# Mutating a minibinder against a DUF7146 protein

The target is a DUF7146 domain-containing protein from Methylobacterium.

Target sequence: MMSLPAFAQALGGKIVSGGVSFAPSWHSDPRDLSGRLIPDPTFRNGYRAKTFSPADDPLRLRDYIDQMCGLPRFEHRADYRAPEPSPAEQARREEERERLRLVRAAEDKIRAERLLRIWHAADEDPGGLVRLRYLREIRRVELPDEACGYTVRFHRACPWEGDRVPAMVCAFRDLHTNEVVGLHRTRLDPETGAKIGRRMLGRVTGAAIMLTPPADVTMGLHIAEGVESALAGMMLDLRPMWATGSAGGIASFPVLGGLDVLTICAETDRSGANAAAIQECGTRWVEAGRAVDVVQPRGAGDMNDVLTEEPGR

Starting binder, the first template: MDEPFFPFSLDDYLDEKEALREAHRNGEDPEEFLEAMAASDDLVERVAGRFLLRIWRDYQALGRPLFGAAA

A model of the two together, with the target as the first chain:
């Protein structure tokens, strides 16, 4: 029996009260959710269906559901074949796709404008809470001057789940336009500088935290998953350096024009997600004719763990 | 021979970087030292030498010192 989410996806409908509400394709307004489906294993193909429009043919509705969901159809005759969607039906579907695209674009613009207001309100000088208390004293890394303001800022009152908190804010920049498209927010205890939590805002895919500004990237680039791992690598001269924010960001890291070599700073995790991401990324870059290196820290951890474990560093 | 991207340890990187630092202190040319390392019969030296040579050349292109001020 198809699951409720599978029915919803196939019909382009909404899950409401244990069923799917949807607009049959022959209705001109896709917001007219006159079709209703409830999963039920005692019925043919595992569902019951009805329409709230009295003009709708129940057999047409059922044929439509079976077709859209890829289920066995009731055969009225041996030679029956479902008709192709009419040109008018195809035009309505294409118009709805365009409308949804425009709505999504408008929402994206609003989110981007809000995100930029947060970024522009953050202090370009990261200050003592970020540079001294959190990064130097707790994480034992230095923040390079070229990352201050361009990549790493301090927000005195960063939006945080309905509250406003002091936070280190790192820009995710689009890998092709270099525009700020996301924010990596680390909430800090104002008394100690300790990390309280971490949240992403906006887009991470196709973006990076460019701890070395792109203008200073020449023929090679180092990447790491975490900001603190990346900063630790930079202290060890693994630069120029960007952070991807996640294993998924490493896995999807595209081959960039003008770069002959990518170095991936590995970490060991219990899930194996970092190792899998490195394999996926490295294979893509090698298949594109680029050189790839991988650097493994000792033990179970990342570059920052190595720096915090060595006495007298 | 081998895998297209051989992973090597951070410890090996740091050891070979210290070898480069000592060579530099002794008046050897860093690029020539790294070219010799990258041509080594030893796999770890070859990989680390190739890697460090790229870093050295990037730093020279940017005018950035790899070892800081001379000790």
């Amino acid at each position: 029996m198809m699951s409720l989410p599978a029915f919803a996806q196939a019909l382009g409908g909404k899950i409401v009260s244990g069923g799917v509400s949807f607009a049959p394709s022959w209705h001109s307004d896709p917001r007219d959710l006159s079709g209703r489906l409830i999963p039920d294993p005692t019925f043919r193909n595992g569902y019951r269906a009805k329409t709230f429009s009295p003009a709708d043919d129940p057999l047409r509705l059922r044929d439509y559901i079976d077709q859209m969901c890829g289920l066995p159809r009731f055969e009225h005759r041996a030679d029956y074949r479902a008709p192709e969607p009419s040109p008018a039906e195809q035009a309505r579907r294409e118009e709805e796709r365009e409308r949804l695209r425009l709505v999504r674009a408008a929402e994206d613009k609003i989110r981007a404008e809000r995100l930029l207001r947060i970024w522009h309100a953050a202090d370009e000088d990261p200050g003592g809470l970020v540079r001294l208390r959190y990064l130097r004293e707790i994480r034992r890394v230095e923040l390079p001057d070229e990352a201050c303001g361009y990549t790493v800022r301090f927000h005195r009152a960063c939006p945080w789940e309905g509250d406003r908190v002091p936070a280190m804010v790192c820009a995710f920049r689009d890998l092709h336009t270099n525009e700020v498209v996301g924010l990596h927010r680390t909430r800090l205890d104002p008394e100690t500088g300790a990390k309280i939590g971490r949240r992403m805002l906006g887009r991470v895919t196709g973006a990076a935290i460019m701890l070395t500004p792109p203008a200073d990237v020449t023929m090679g680039l180092h990447i790491a998953e975490g900001v603190e791992s990346a900063l630790a690598g930079m202290m060890l001269d693994l630069r120029p350096m960007w952070a991807t924010g996640s294993a998924g960001g490493i896995a999807s890291f595209p081959v960039l024009g003008g770069l002959d070599v990518l170095t991936i700073c590995a970490e060991t995790d219990r899930s194996g997600a970092n190792a899998a991401a490195i394999q996926e990324c490295g294979t893509r870059w090698v298949e594109a004719g680029r050189a790839v290196d991988v650097v493994q820290p000792r033990g179970a951890g990342d570059m920052n763990d190595v720096l915090t474990e060595e006495p007298g560093r | 021979m081998d895998e297209p991207f051989f992973p090597f340890s951070l410890d090996d990187y740091l050891d070979e970087k210290e070898a480069l630092r000592e060579a530099h202190r002794n008046g050897e040319d860093p690029e020539e030292f790294l070219e010799a390392m990258a041509a080594s019969d030893d796999l770890v030296e070859r990989v680390a030498g190739r890697f460090l040579l790229r870093i050295w050349r990037d730093y020279q292109a940017l005018g950035r010192p790899l070892f800081g001020a001379a000790a």

All structures here are computed rather than measured, as is every judgment that a mutation strengthens, weakens or preserves binding.

## D11F and R54K

Together, D11F and R54K give a predicted loss, so the template stays. In the starting binder, D11 on helix 1 forms a salt bridge with target R298, while R54 on helix 3 pairs with target D293 and rests on V261. The variant cannot be placed reliably. Phenylalanine removes a complementary charge and lysine shortens the reach of another, so either could be responsible.

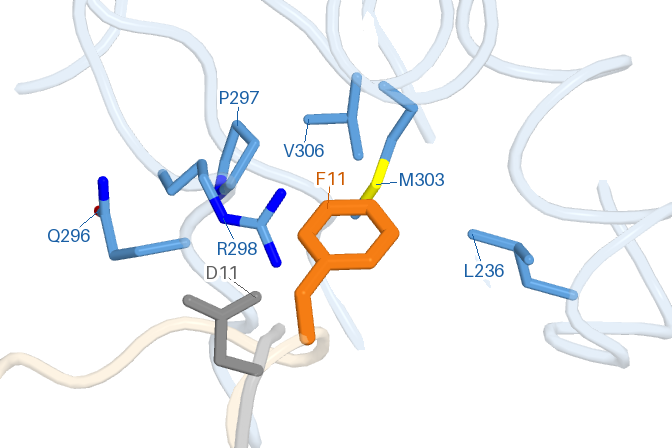
D11F overlaid on the template's pose near target Q296, P297 and R298, with the old side chain gray, the new one orange and target residues blue. Each close-up shows one of several predicted models, with close polar atoms joined by dashes; the text counts only contacts that most of the models share.

## I55L

I55L is favored by the calculation and enters the template. On helix 3, isoleucine only grazes target H222, D237 and L238, and leucine just as lightly brushes H222, D237 and R239. Binder F51 and Y59 even lose some interactions, so the contacts do not explain the gain. Leucine's greater preference for helices may contribute.

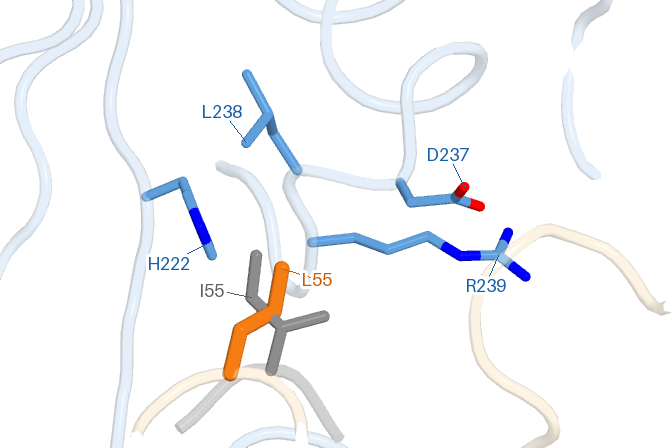
I55L beside target H222, D237, L238 and R239.

## A61D and R64V

A61D with R64V brings a large predicted loss and is dropped. Binder A61 lies at the fringe of target M219, and binder R64 sits near the like charge of target R239. Although valine removes that possible repulsion, no dependable binding mode emerges. Perhaps the added negative charge suits the neighborhood of target D216 poorly.

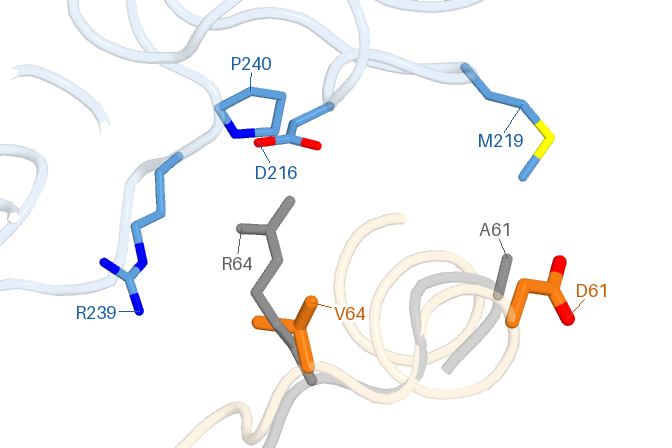
A61D and R64V overlaid on the template's pose, near target D216, M219 and R239.

## F5Y and R54N

The calculation strongly disfavors F5Y with R54N, and neither is kept. Binder F5 lies against target Q279, G282, V286 and V292, a largely nonpolar patch where an added hydroxyl may be hard to accommodate. Asparagine also cannot replace binder R54's salt bridge to target D293. With the variant's placement uncertain, both explanations are tentative.

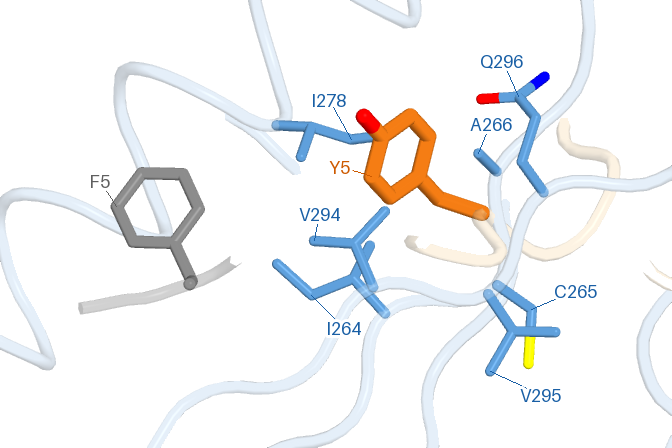
F5Y superposed on the template's pose, with target I278, V294 and Q296.

## P4V, F5L, K17R and F51N

Combining P4V, F5L, K17R and F51N produces a large predicted loss, leaving the template unchanged. Binder P4 and F5 cover target V286, binder K17 pairs with target D237, and binder F51 presses against target L238, T263 and D293. No reliable complex is found. Replacing an interface aromatic with small, polar asparagine is a plausible cause, though not an isolated one.

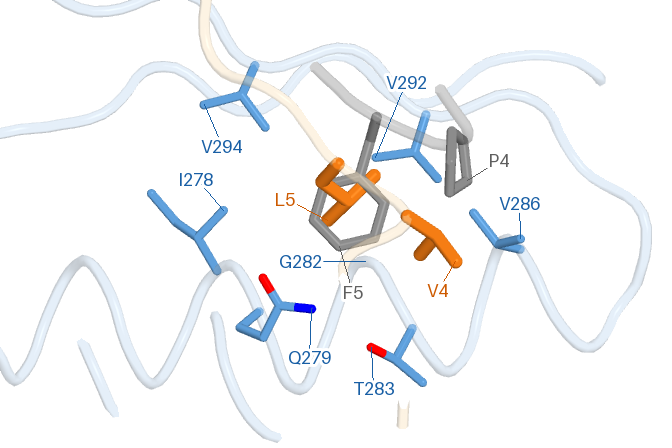
P4V and F5L near target G282, V286 and V292.

## P7S and L62V

P7S and L62V yield a predicted gain, and both carry forward. Serine keeps proline's contact with target V294, whereas valine mostly withdraws from target T218. Binder F6 gains a backbone hydrogen bond to target V294, and binder F5 and F8 add packing against target V294 and D293, respectively. Removing proline probably lets the binder's strand pair more regularly with the target's, although L62V may contribute.

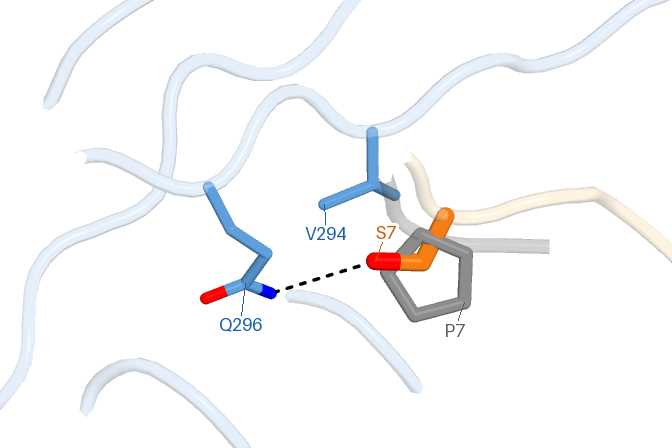
P7S beside target V294 and Q296.

## F5M and R54H

Predicted binding is essentially unchanged by F5M with R54H, so the template stands. Methionine retains phenylalanine's contacts except target V286, and histidine trades the salt bridge with target D293 for packing against V261. Binder F6 adds a backbone hydrogen bond to target V292. In this combination, neither the ring at binder position 5 nor the salt bridge at 54 seems essential.

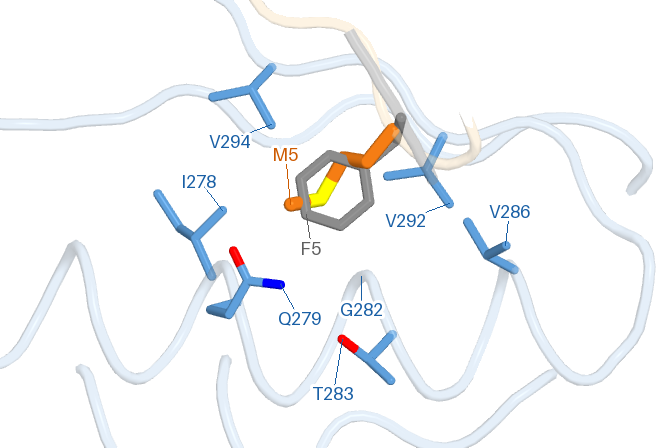
F5M among target Q279, G282, V286, V292 and V294.

## F8M and L10K

F8M with L10K is heavily disfavored and discarded. Binder F8 pairs its backbone with target V294 and Q296, while binder L10 nestles among target L236, V295, P297, M303 and V306. The variant has no convincing placement. Burying lysine's charge in that hydrophobic pocket is probably costly, and losing the aromatic ring may add to the penalty.

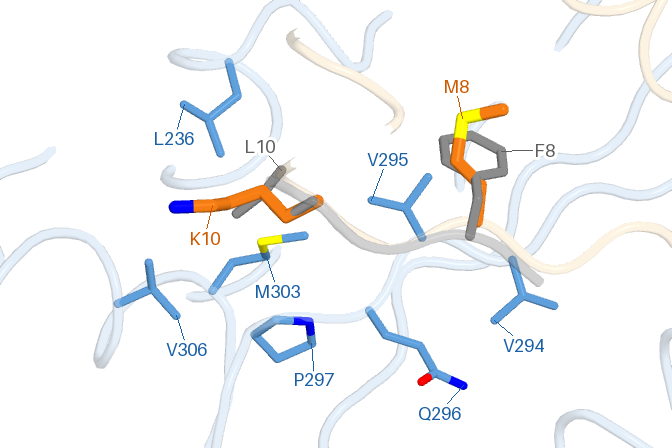
F8M and L10K with target L236, V295, M303 and V306.

## S7K and L10S

A large predicted loss follows S7K with L10S, and the template is retained. Binder S7 touches target V294, and binder L10 fills the hydrophobic pocket, but where their replacements sit is uncertain. Serine would probably leave the pocket underfilled. Both polar substitutions at position 10 suggest a need for nonpolar bulk, though neither is tested alone.

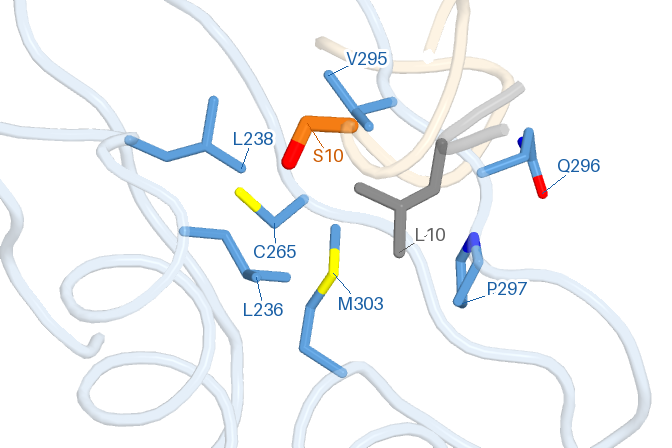
L10S overlaid on the template's pose, among target L236, V295, P297 and M303.

## P4G, F5M, F51Y and R54H

The calculation favors P4G, F5M, F51Y and R54H together, making this variant the template. Glycine exchanges proline's packing against target V286 for a backbone hydrogen bond to V292, which binder F6 now bonds as well. Tyrosine keeps contact with target T263 and D293 and adds a hydrogen bond to H222. Methionine covers target G282, V292 and V294, and histidine meets V261.

Since F5M and R54H were neutral as a pair, the gain probably involves P4G, F51Y or both, through longer strand pairing or a well-placed hydroxyl.

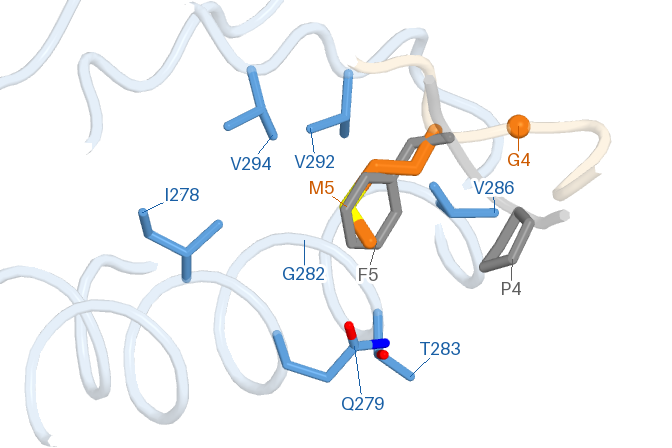
P4G and F5M near target G282, V286, V292 and V294.

## F6Y and R21E

F6Y plus R21E gives a predicted gain and is adopted. Tyrosine preserves the backbone hydrogen bonds to target V292 and V294, while binder position 21, on helix 1, makes no persistent target contact with either side chain. Binder K17 loses its hydrogen bond to the backbone of target L236. Nothing in these contacts accounts for the improvement.

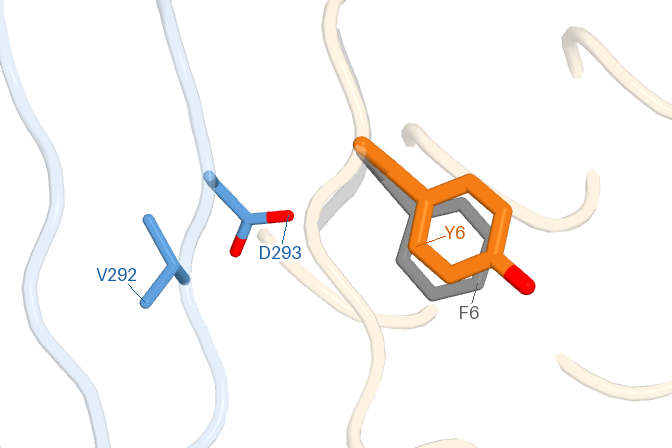
F6Y alongside target V292 and D293.

## D11E and L55M

D11E and L55M are strongly disfavored as a pair, and neither is carried forward. The longer glutamate gives up the salt bridge to target R298, bonding to its backbone instead, while methionine only skims target H222 and D237. Binder S9 gains contact with R298, but binder S7 loses its hydrogen bond to target Q296 and binder L66 leaves target D237. Even conservative substitutions can apparently disturb the fit.

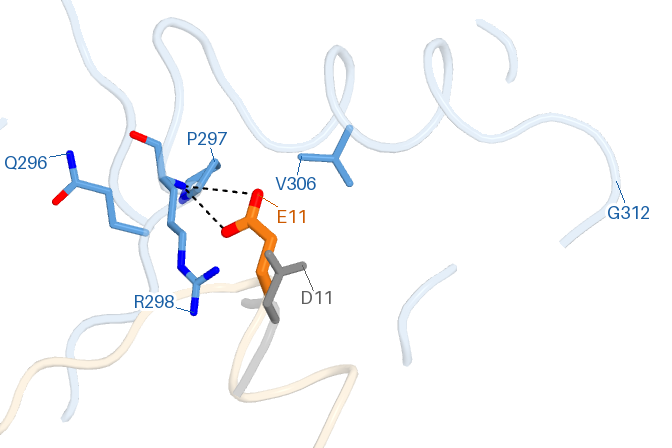
D11E beside target Q296, P297 and R298.

## L55R

On its own, L55R causes a large predicted loss, so leucine stays. Arginine lies more firmly against target H222, and binder Y59 gains a hydrogen bond to the backbone of target R239. However, binder S7 and L66 again lose their respective contacts with target Q296 and D237. Since the methionine variant shares those losses, a long side chain here may shift the binder; positive charge near target R239 could also hurt.

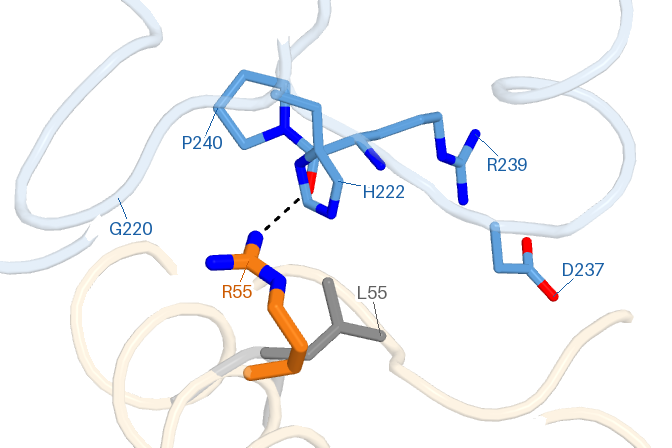
L55R among target H222, D237 and R239.

## D58L

D58L makes no appreciable difference to predicted binding and is not adopted. On helix 3, aspartate hydrogen-bonds to target T218 and the backbone of M219 and G220. Leucine instead rests against M219 and G220, while binder A61 gains contact with M219 and binder Y51 loses packing against target H222. The new nonpolar contacts may roughly repay what is lost.

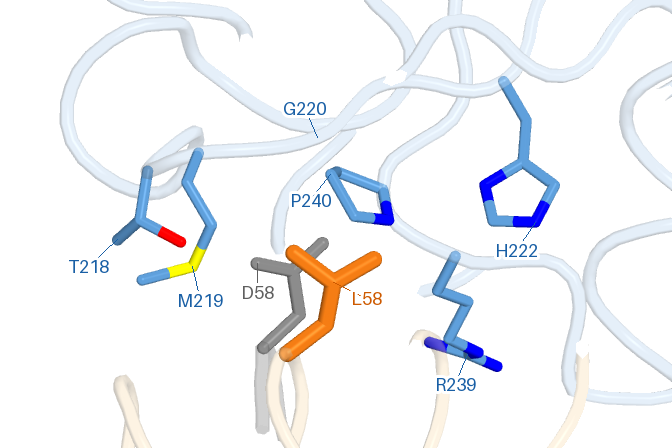
D58L beside target T218, M219 and G220.

## L10F

L10F is disfavored by the calculation, and the template keeps leucine. Phenylalanine stays in the pocket and preserves the backbone hydrogen bond to target Q296, but gains target L238 at the expense of V306. Binder R64 also loses packing against target R239. The pocket appears to select for shape as well as hydrophobicity.

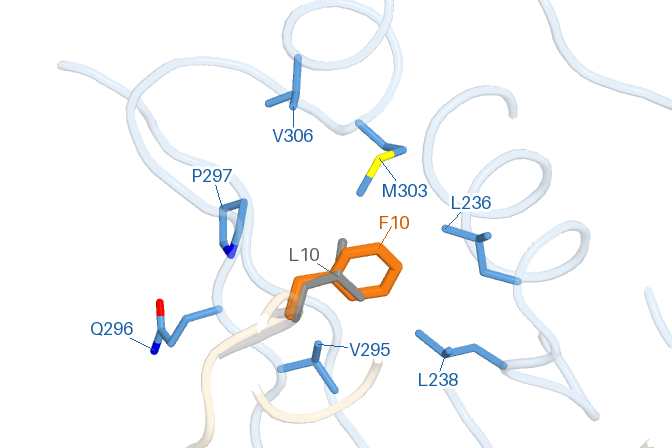
L10F among target L236, L238, V295, M303 and V306.

## K17Y

K17Y incurs a large predicted loss and is set aside. Lysine reaches from helix 1 to form a salt bridge with target D237, whereas the tyrosine variant finds no reliable position on the target. A bulky, neutral ring cannot supply that charge pairing, which suggests the salt bridge matters.

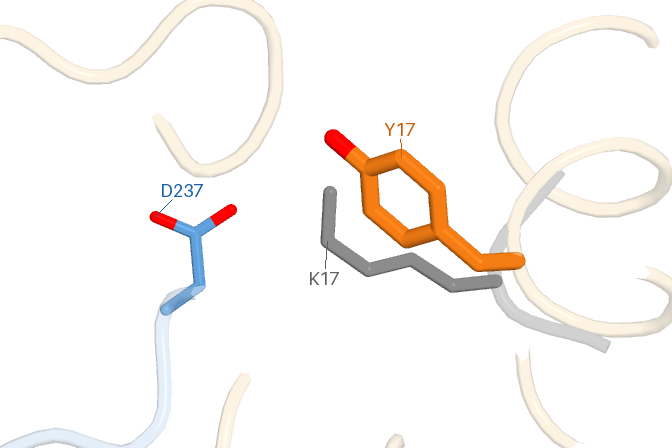
K17Y superposed on the template's pose, beside target D237.

## E3D, E32A, E45R and F67L

E3D, E32A, E45R and F67L together bring a predicted gain, and all are kept. Binder E3 only brushes target V286, R290 and A291, and aspartate makes no lasting contact. The other positions, in helix 2, helix 3 and the C-terminal loop, have no consistent target partner before or after. The contacts leave this gain unexplained; altered charge distribution is one possibility.

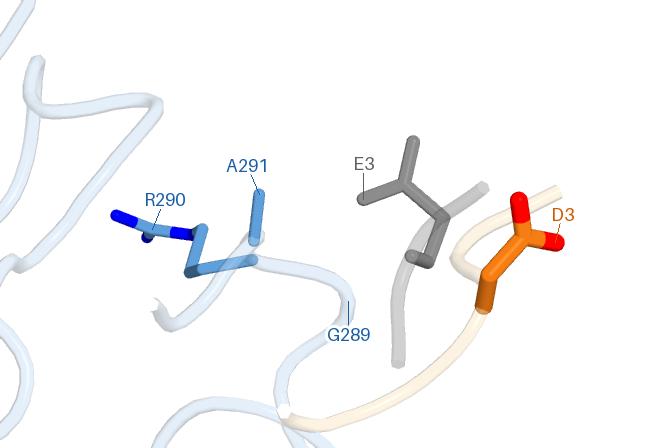
E3D near target G289, R290 and A291.

## The best design

This last variant is the best overall, with a large predicted gain over the start and a confidently modelled interface. It carries E3D, P4G, F5M, F6Y, P7S, R21E, E32A, E45R, F51Y, R54H, I55L, L62V and F67L.

Final sequence: MDDGMYSFSLDDYLDEKEALEEAHRNGEDPEAFLEAMAASDDLVRRVAGRYLLHLWRDYQAVGRPLLGAAA

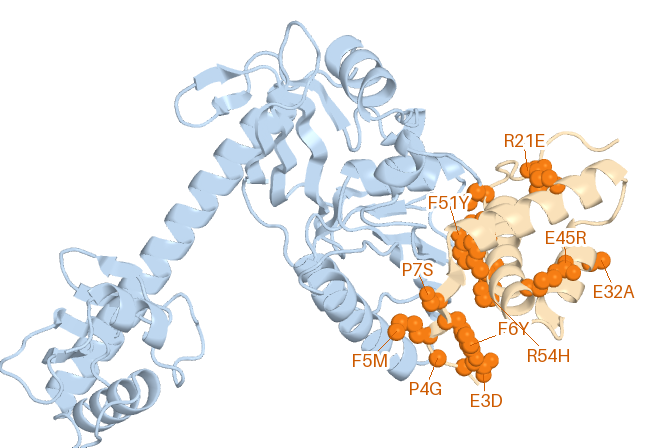
The final complex, with the target pale blue, the binder pale orange and side chains that differ from the start as orange spheres.

## What this target wants from a binder

The predictions favor a binder strand whose backbone, through Y6, F8 and the adjoining L10, pairs with target V292, V294 and Q296. Variants that remove prolines in and beside this strand fare better when new backbone bonds form. Nonpolar side chains flank the pairing: methionine or phenylalanine at binder position 5, and leucine at 10 in the pocket formed by target L236, V295, M303 and V306.

Around that core, the favored design pairs binder D11 with target R298, K17 with target D237, R50 with target D293, and R64 with target E146. Binder Y13 and Y59 hydrogen-bond to the backbone of target L236 and D237, respectively, and binder Y51 to target H222. Leucine is preferred at binder position 55, while 54 can accommodate histidine and 58 accepts aspartate or leucine.

The calculations argue against phenylalanine at binder position 10, tyrosine at 17 and arginine at 55. Less directly, because those mutations came in pairs, they also argue against polar residues at 10 and against replacing D11.